The binder covered a patch of short helices and adjoining loops on a bacterial protein annotated as calpastatin, a surface where acidic and basic side chains lay among a proline, a leucine and a tryptophan. The binder itself was a 64-residue minibinder with three helices.

Target sequence, possibly a single domain: MSTPDEFAHFISAQNPIYGRVLEELRQGDKRSHWMWFIFPQLKGLGRSETARRYALDSLEQAERYLQHPELGPRLRECTETVMQAPEHKSAEQIFGDPDYLKFRSSMTLFDQCEPNGTFRQALDRFYDSQPDLRTLELIGRV

Starting binder: MAELELDADEEYALRRLRTLPIGSPEWRRFLERSNEDVKEYLRQSGNPEDRAIIEAYEREARRR

This is the structural model for those sequences.
Amino acid sequence: MSTPDEFAHFISAQNPIYGRVLEELRQGDKRSHWMWFIFPQLKGLGRSETARRYALDSLEQAERYLQHPELGPRLRECTETVMQAPEHKSAEQIFGDPDYLKFRSSMTLFDQCEPNGTFRQALDRFYDSQPDLRTLELIGRV
Amino acid sequence: MAELELDADEEYALRRLRTLPIGSPEWRRFLERSNEDVKEYLRQSGNPEDRAIIEAYEREARRR
């Protein structure tokens, strides 16, 4: 069922720009287009071809994403880096609209995979601990 | 081939964008940080007010 290359398109998209992603997150100022493949969300939320290309199909696939030897560490690093952004900046100031809502969707999904860790801390920091109810509904948790 | 349908987050963003005066700093910052799906929707929208928003933004961006 799963293939060794199920995430190859994430690696291909991330590798040329990963350093820029970290710099933008550190500064709390997303300026380039990388939301869908740096902070993936669950299938069914996005409608565009790009959103569908980088959507994760299920909670189980999100768990495999976190276990990936390159992608898992990158997601944790990106999440931790944005939490180091200046304290006065909101998620909307950092990511813009609508990407700040896509960040919540991504953090909600991965908090279900690895609860009470860095993804939950992002929900606490940026969203008053309010998860994306749409994500929870799609995976059967509400 | 192009997606003409916005997702729920993008619809919310569009509603907020429509409240911003064209040419204002908030309008400019919003469009500079918005995603490409919202911009493409505005370009293809049947709503002339939507097209006016993106046309003004792209005209302004070309002057810079």

Nothing was measured experimentally, and both the structures and the binding effects were computational predictions. Each candidate carried swaps in the binder and was compared with the baseline, the best design up to that point.

The Asp9Trp and Ser34Tyr candidate underperformed the starting design in predicted binding. Asp9, on helix 1, had rested against target Leu101 and formed salt bridges with Lys102 and Arg134, while loop residue Ser34 had hydrogen-bonded to the backbone of target Asp97. The candidate could not be placed reliably, so lost charge pairing and added bulk were only plausible causes.

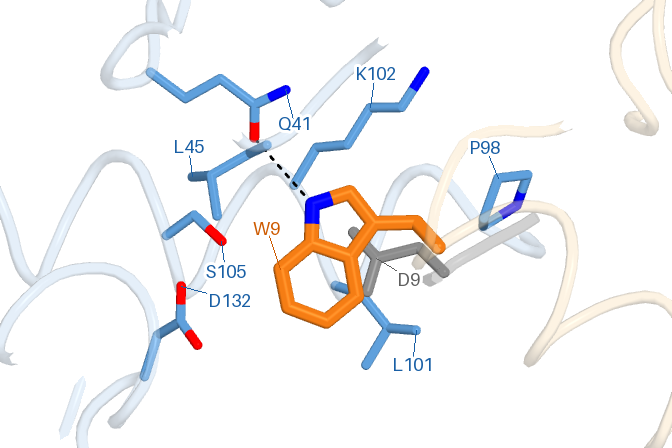
Asp9Trp, with the old side chain in gray, the new one in orange, and target residues including Leu101 and Lys102 in blue. Only one of the repeated predictions is pictured each time, with dashes for its possible hydrogen bonds; the description keeps to bonds found in a majority of the models.

When Tyr12His and Arg29Trp were introduced, the modelled complex was much tighter, and this became the baseline. On helix 2, Arg29 had made no lasting contact, whereas Trp29 lay against target Gln93 and Gly96. Position 12, on helix 1, had no steady partner before or after. Covering surface with the broad indole was the likelier source of the gain, though the swaps were not separated. Binder Arg33 and Ser34 both lost hydrogen bonds to the target backbone.

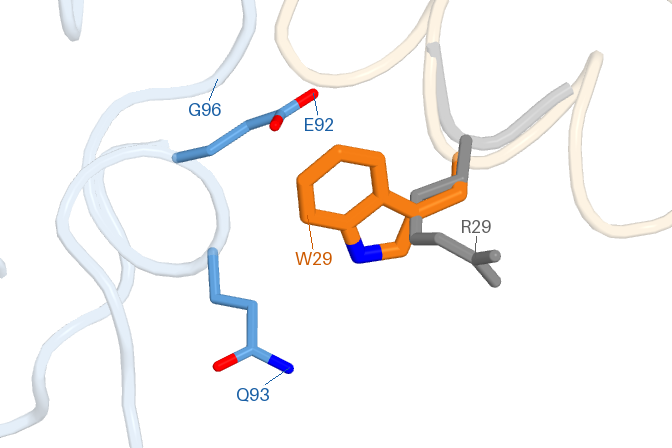
Arg29Trp beside target Glu92, Gln93 and Gly96.

With Glu10Asp and Arg33Glu built in, the binder was predicted to be a far looser partner. Glu10, on helix 1, had leaned on target Pro98, and Arg33, on helix 2, had paired with target Asp29. No dependable pose emerged, but the charge reversal would have set acid against acid, and the shorter aspartate may have fallen short of the proline.

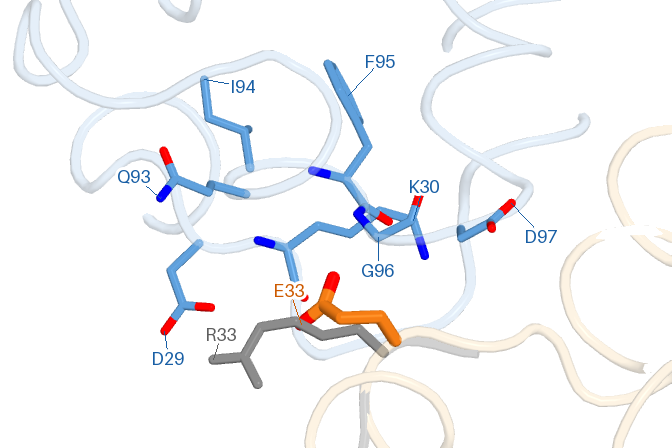
Arg33Glu, superimposed on the baseline pose, near target Asp29, Lys30 and Gly96.

Leu4Gln with Asp9Trp was expected to weaken binding sharply. Leu4, in the binder's opening loop, had only grazed target Ser48, so it had little contact to lose. The binding geometry was again uncertain, and suspicion fell mainly on removing the carboxylate that paired with target Lys102 and Arg134.

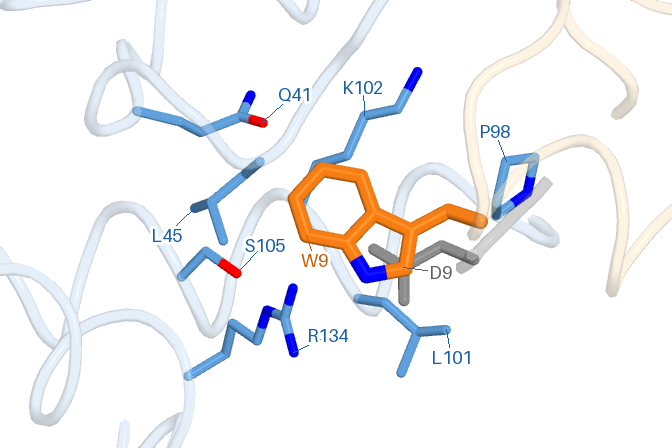
Asp9Trp among target Leu101, Lys102 and Arg134.

The Glu5Leu and Asp37Lys candidate fell far below the baseline in computed binding. Loop residue Glu5 had lain along target Arg47 and formed a salt bridge with it. Asp37, on helix 3, had touched target Trp36 and hydrogen-bonded to Ser48. There was no convincing pose to inspect, but removing two acids and adding a base probably suited this arginine-bearing loop poorly.

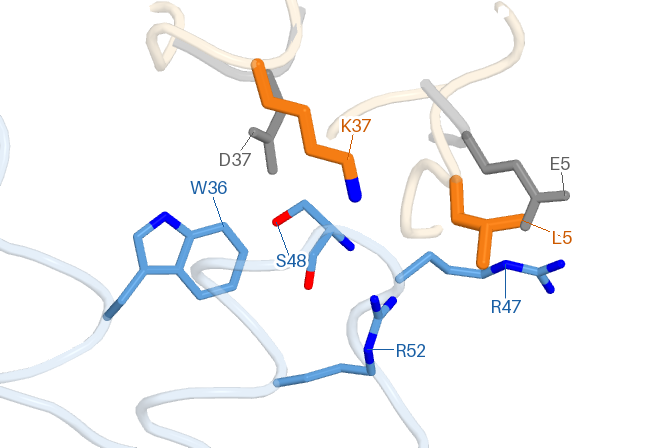
Glu5Leu and Asp37Lys, overlaid on the baseline pose, with target Trp36, Arg47, Ser48 and Arg52.

When Glu5Tyr and Trp29Asp went in, the predicted complex was weaker. Tyr5 gave up the pairing with target Arg47 and merely brushed Ser48, while Asp29 on the binder kept none of the tryptophan's contact with target Gln93 and Gly96. Binder Arg33 recovered its hydrogen bond to the backbone of target Gln93, apparently too little to compensate.

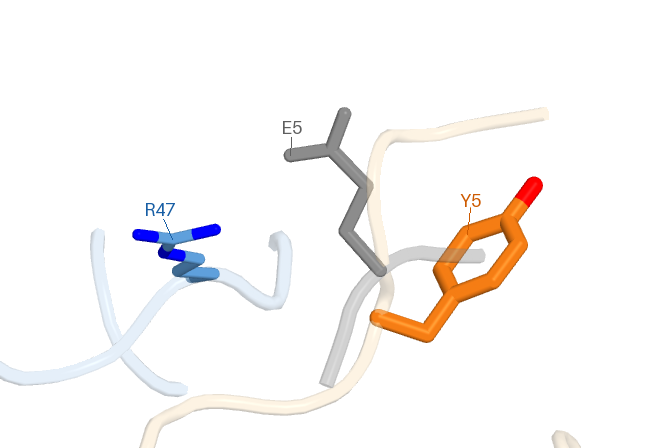
Glu5Tyr next to target Arg47.

Asp7Gly and Glu36Leu made the binder a tighter partner in the model, and both were carried forward. Leu36, on helix 3, settled against target His33 and Trp36, where glutamate had scarcely reached the histidine. In the opening loop, Gly7 surrendered the aspartate's contact with target Gly46 and its salt bridge to Lys102, and only skimmed Leu45 and Arg47. However, binder Glu10 now paired with that lysine, and binder His12 gained a hydrogen bond to target Asp97 and contact with Tyr100. Either the nonpolar packing or a small resettling of helix 1 could have helped.

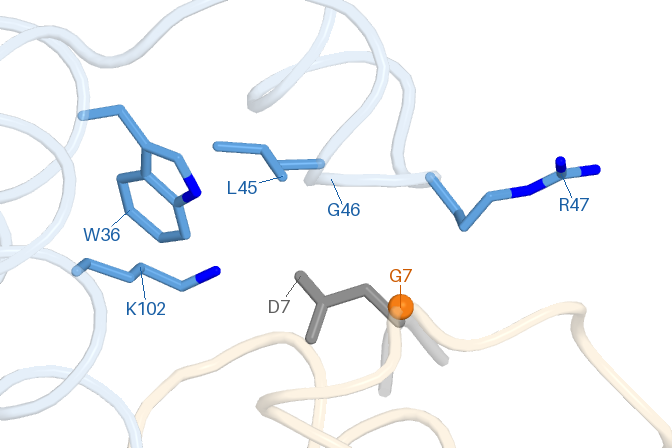
Asp7Gly near target Leu45, Gly46, Arg47 and Lys102.

His12Tyr and Leu36Glu, both returns to starting residues, were expected to weaken binding greatly. His12 had hydrogen-bonded to target Asp97 while nestling against Tyr100 and Leu101, and Leu36 had covered target His33 and Trp36. With no trustworthy pose, the explanation stayed tentative: tyrosine may have been too large for the histidine's niche in this baseline, and glutamate a poorer cover for aromatic rings.

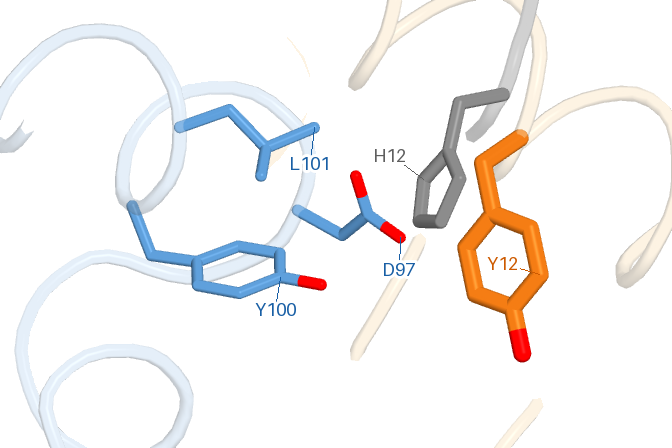
His12Tyr, laid onto the baseline pose, with target Asp97, Tyr100 and Leu101.

The Arg16Lys and Leu36His candidate trailed the baseline in predicted binding. Lys16, on helix 1, preserved the arginine's salt bridges to target Glu92 and Asp97, but His36 made only glancing contact with target His33 and Trp36. Binder His12 also let go of target Asp97, Tyr100 and Leu101. These losses seemed to outweigh a new hydrogen bond from binder Asn35 to target Asp99.

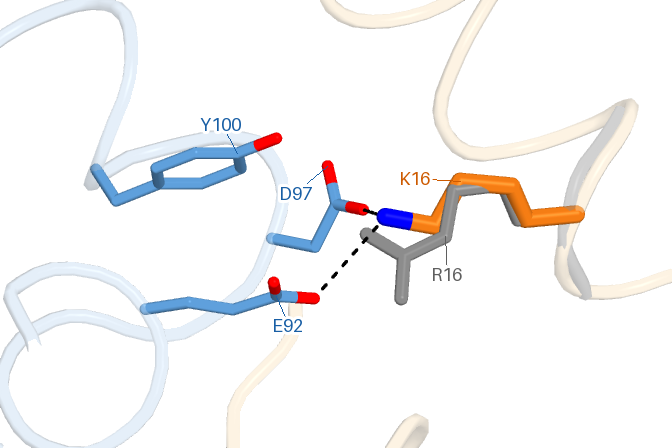
Arg16Lys facing target Glu92, Asp97 and Tyr100.

When His12Phe and Leu36Asp were introduced, the computed complex was far weaker, and its arrangement could not be resolved. Phenylalanine offered a ring but no polar group for the hydrogen bond to target Asp97. Aspartate, short and charged, was unlikely to cover target His33 and Trp36 as leucine had. Either swap could have been responsible.

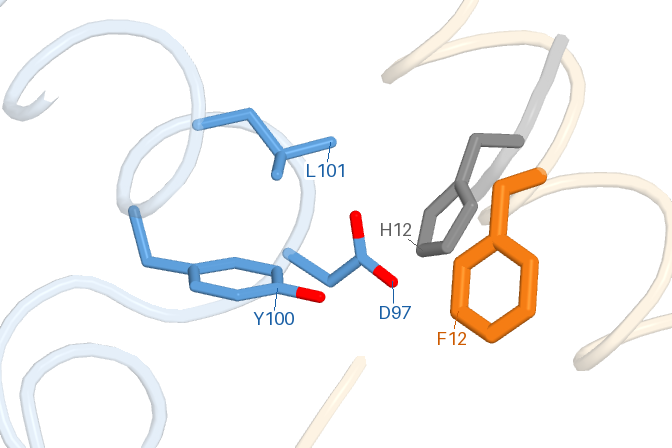
His12Phe, superimposed on the baseline pose, beside target Asp97, Tyr100 and Leu101.

Given Arg33Lys and Leu36Glu, the binder was predicted to be an essentially unchanged partner, so the baseline stayed. Lys33 kept the salt bridge to target Asp29, avoided the arginine's close approach to positively charged target Arg31, touched Gly96 and hydrogen-bonded to the backbone of Lys30 and Ile94. Glu36 lost target Trp36 but still met His33, now with a hydrogen bond. Binder Trp29 also reached target Glu92, and binder Asn35 reached target Trp36 and Asp99. A gain at one swapped position may have offset a loss at the other.

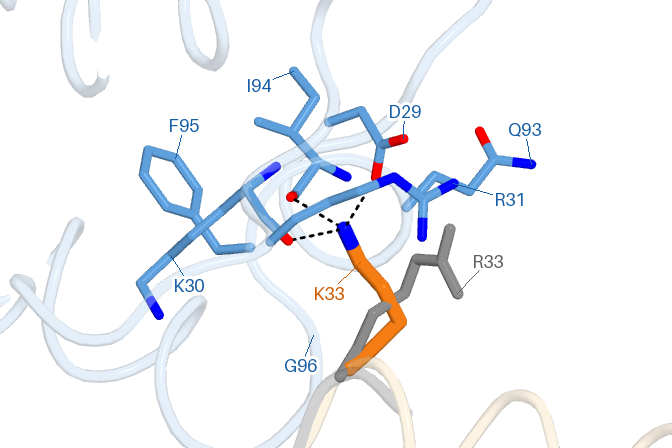
Arg33Lys among target Asp29, Lys30, Arg31, Ile94 and Gly96.

Asp9Trp together with Glu10Tyr was expected to cost a great deal of binding. Both acids had paired with target Lys102, with Asp9 also engaging target Arg134 and Leu101, and Glu10 resting on target Pro98. The candidate found no well-defined placement, consistent with two bulky, neutral rings being poor substitutes at a basic patch.

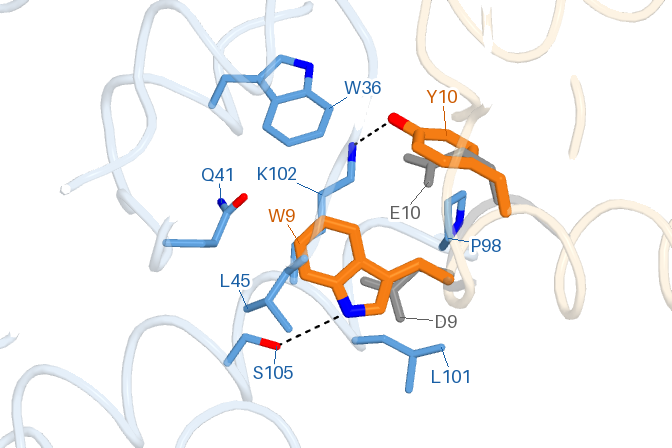
Asp9Trp and Glu10Tyr near target Pro98, Leu101 and Lys102.

The Asp9Met and Trp29Leu candidate underperformed the baseline by a wide margin in modelled binding. Met9 lay against target Leu101 and Lys102 but could form no salt bridges, and Leu29 lost the tryptophan's contact with target Gln93. Binder His12 disengaged as well. New hydrogen bonds from binder Arg33 and Asn35, to the target's Gln93 backbone and Asp99 respectively, did not rescue it. Hydrophobicity alone seemed insufficient where a charge and a broad ring had been.

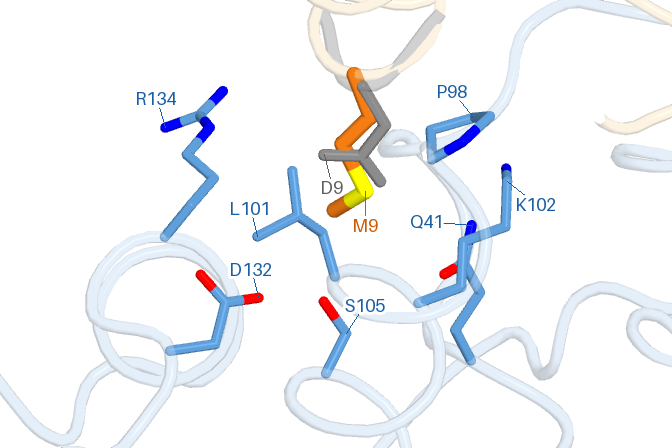
Asp9Met beside target Leu101, Lys102 and Arg134.

Once Phe30Trp and Ser34Arg were introduced, the predicted complex was much weaker. Phe30, on helix 2, had sat against target Asp97, and in this baseline Ser34 again hydrogen-bonded to that residue's backbone. Both replacements were larger, so crowding was a reasonable guess, although no reliable pose was available to confirm it.

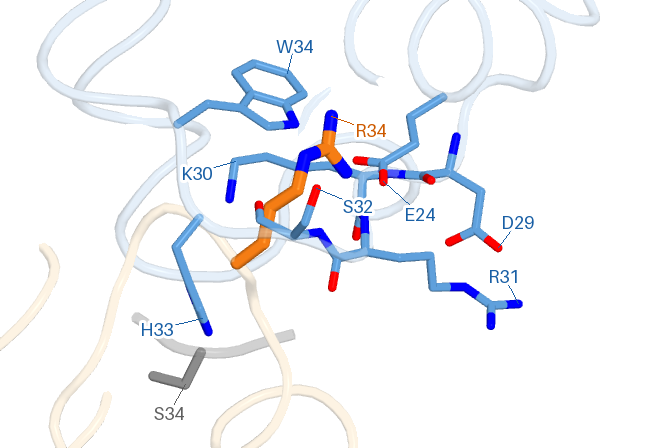
Ser34Arg, overlaid on the baseline pose, near target Asp29, Lys30, Arg31 and His33.

With Arg16Lys and Asn35His, the binder was computed to be a much looser partner. Lys16 again held the salt bridges to target Glu92 and Asp97. In the loop before helix 3, His35 kept the asparagine's contact with target Pro98, added Asp99 and Lys102, and both touched and hydrogen-bonded to Trp36. The contacts did not explain the drop.

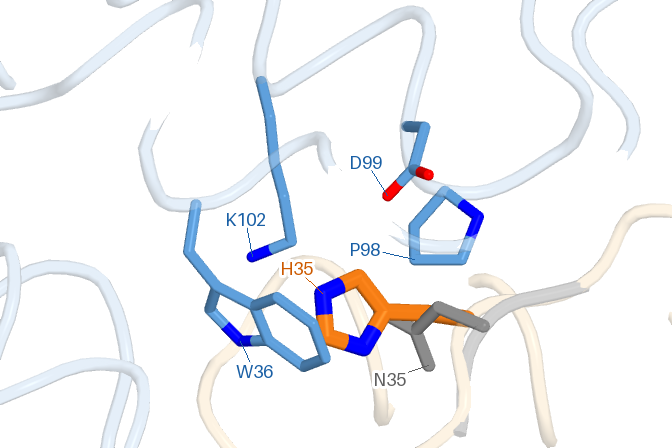
Asn35His among target Trp36, Pro98, Asp99 and Lys102.

Arg33Lys with Ser34Ala was expected to improve binding, and the pair was kept. Lys33 again paired with target Asp29, stayed clear of Arg31, met Gly96 and hydrogen-bonded to the backbone of Lys30 and Ile94. Ala34 gave up the serine's hydrogen bond and lightly touched target His33 and Asp97, while binder Trp29 extended onto target Glu92. The lysine's compact charged tip appeared to suit these backbone carbonyls, this time with binder Leu36 retained, though alanine may have contributed too.

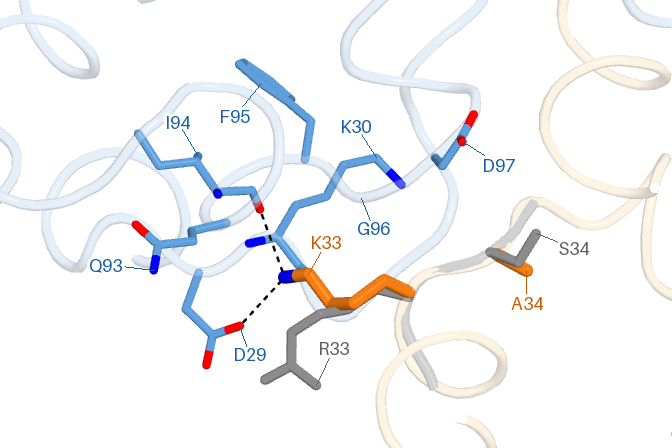
Arg33Lys and Ser34Ala with target Asp29, Lys30, Ile94, Gly96 and Asp97.

That candidate was the best overall, with far better predicted binding than the start. It carried Asp7Gly, Tyr12His, Arg29Trp, Arg33Lys, Ser34Ala and Glu36Leu, and its interface was modelled with confidence.

Final binder: MAELELGADEEHALRRLRTLPIGSPEWRWFLEKANLDVKEYLRQSGNPEDRAIIEAYEREARRR

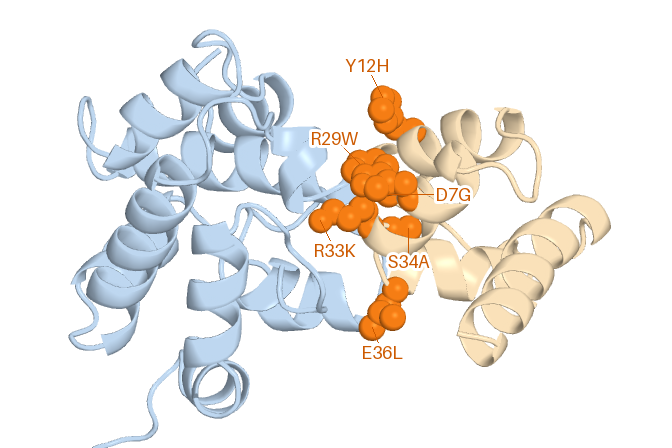
The whole final complex, with the target in pale blue, the binder in pale orange, and side chains that differ from the start as orange spheres.

The predictions favored a binder that matched the target's charges patch by patch. That meant acids at binder positions 9 and 10 for the target's Lys102 and Arg134 patch, Glu5 for target Arg47, and Asp37 for a hydrogen bond to target Ser48. It also meant bases opposite the acids: Arg16 for target Glu92 and Asp97, and Lys33 for target Asp29 and the nearby backbone.

Around those pairs, they favored a broad aromatic at binder position 29 over target Glu92 and Gln93, a hydrogen-bonding histidine at 12 beside target Asp97 and Tyr100, and leucine at 36 against target His33 and Trp36, although glutamate there was tolerated alongside Lys33. Small residues suited binder positions 7 and 34, while binder Ala13, Phe30, Asn35 and Val38 covered target Asp97 and Pro98.

Because swaps came in pairs, the warnings for single positions remained inferences. The predictions went against every candidate that replaced binder Asp9 or Trp29, put a larger ring in place of His12, enlarged position 34 or traded Arg16 for lysine. They also disfavored those that removed the acid at 5 or reversed the charge at 33 or 37, and extra contacts alone were no assurance of better predicted binding.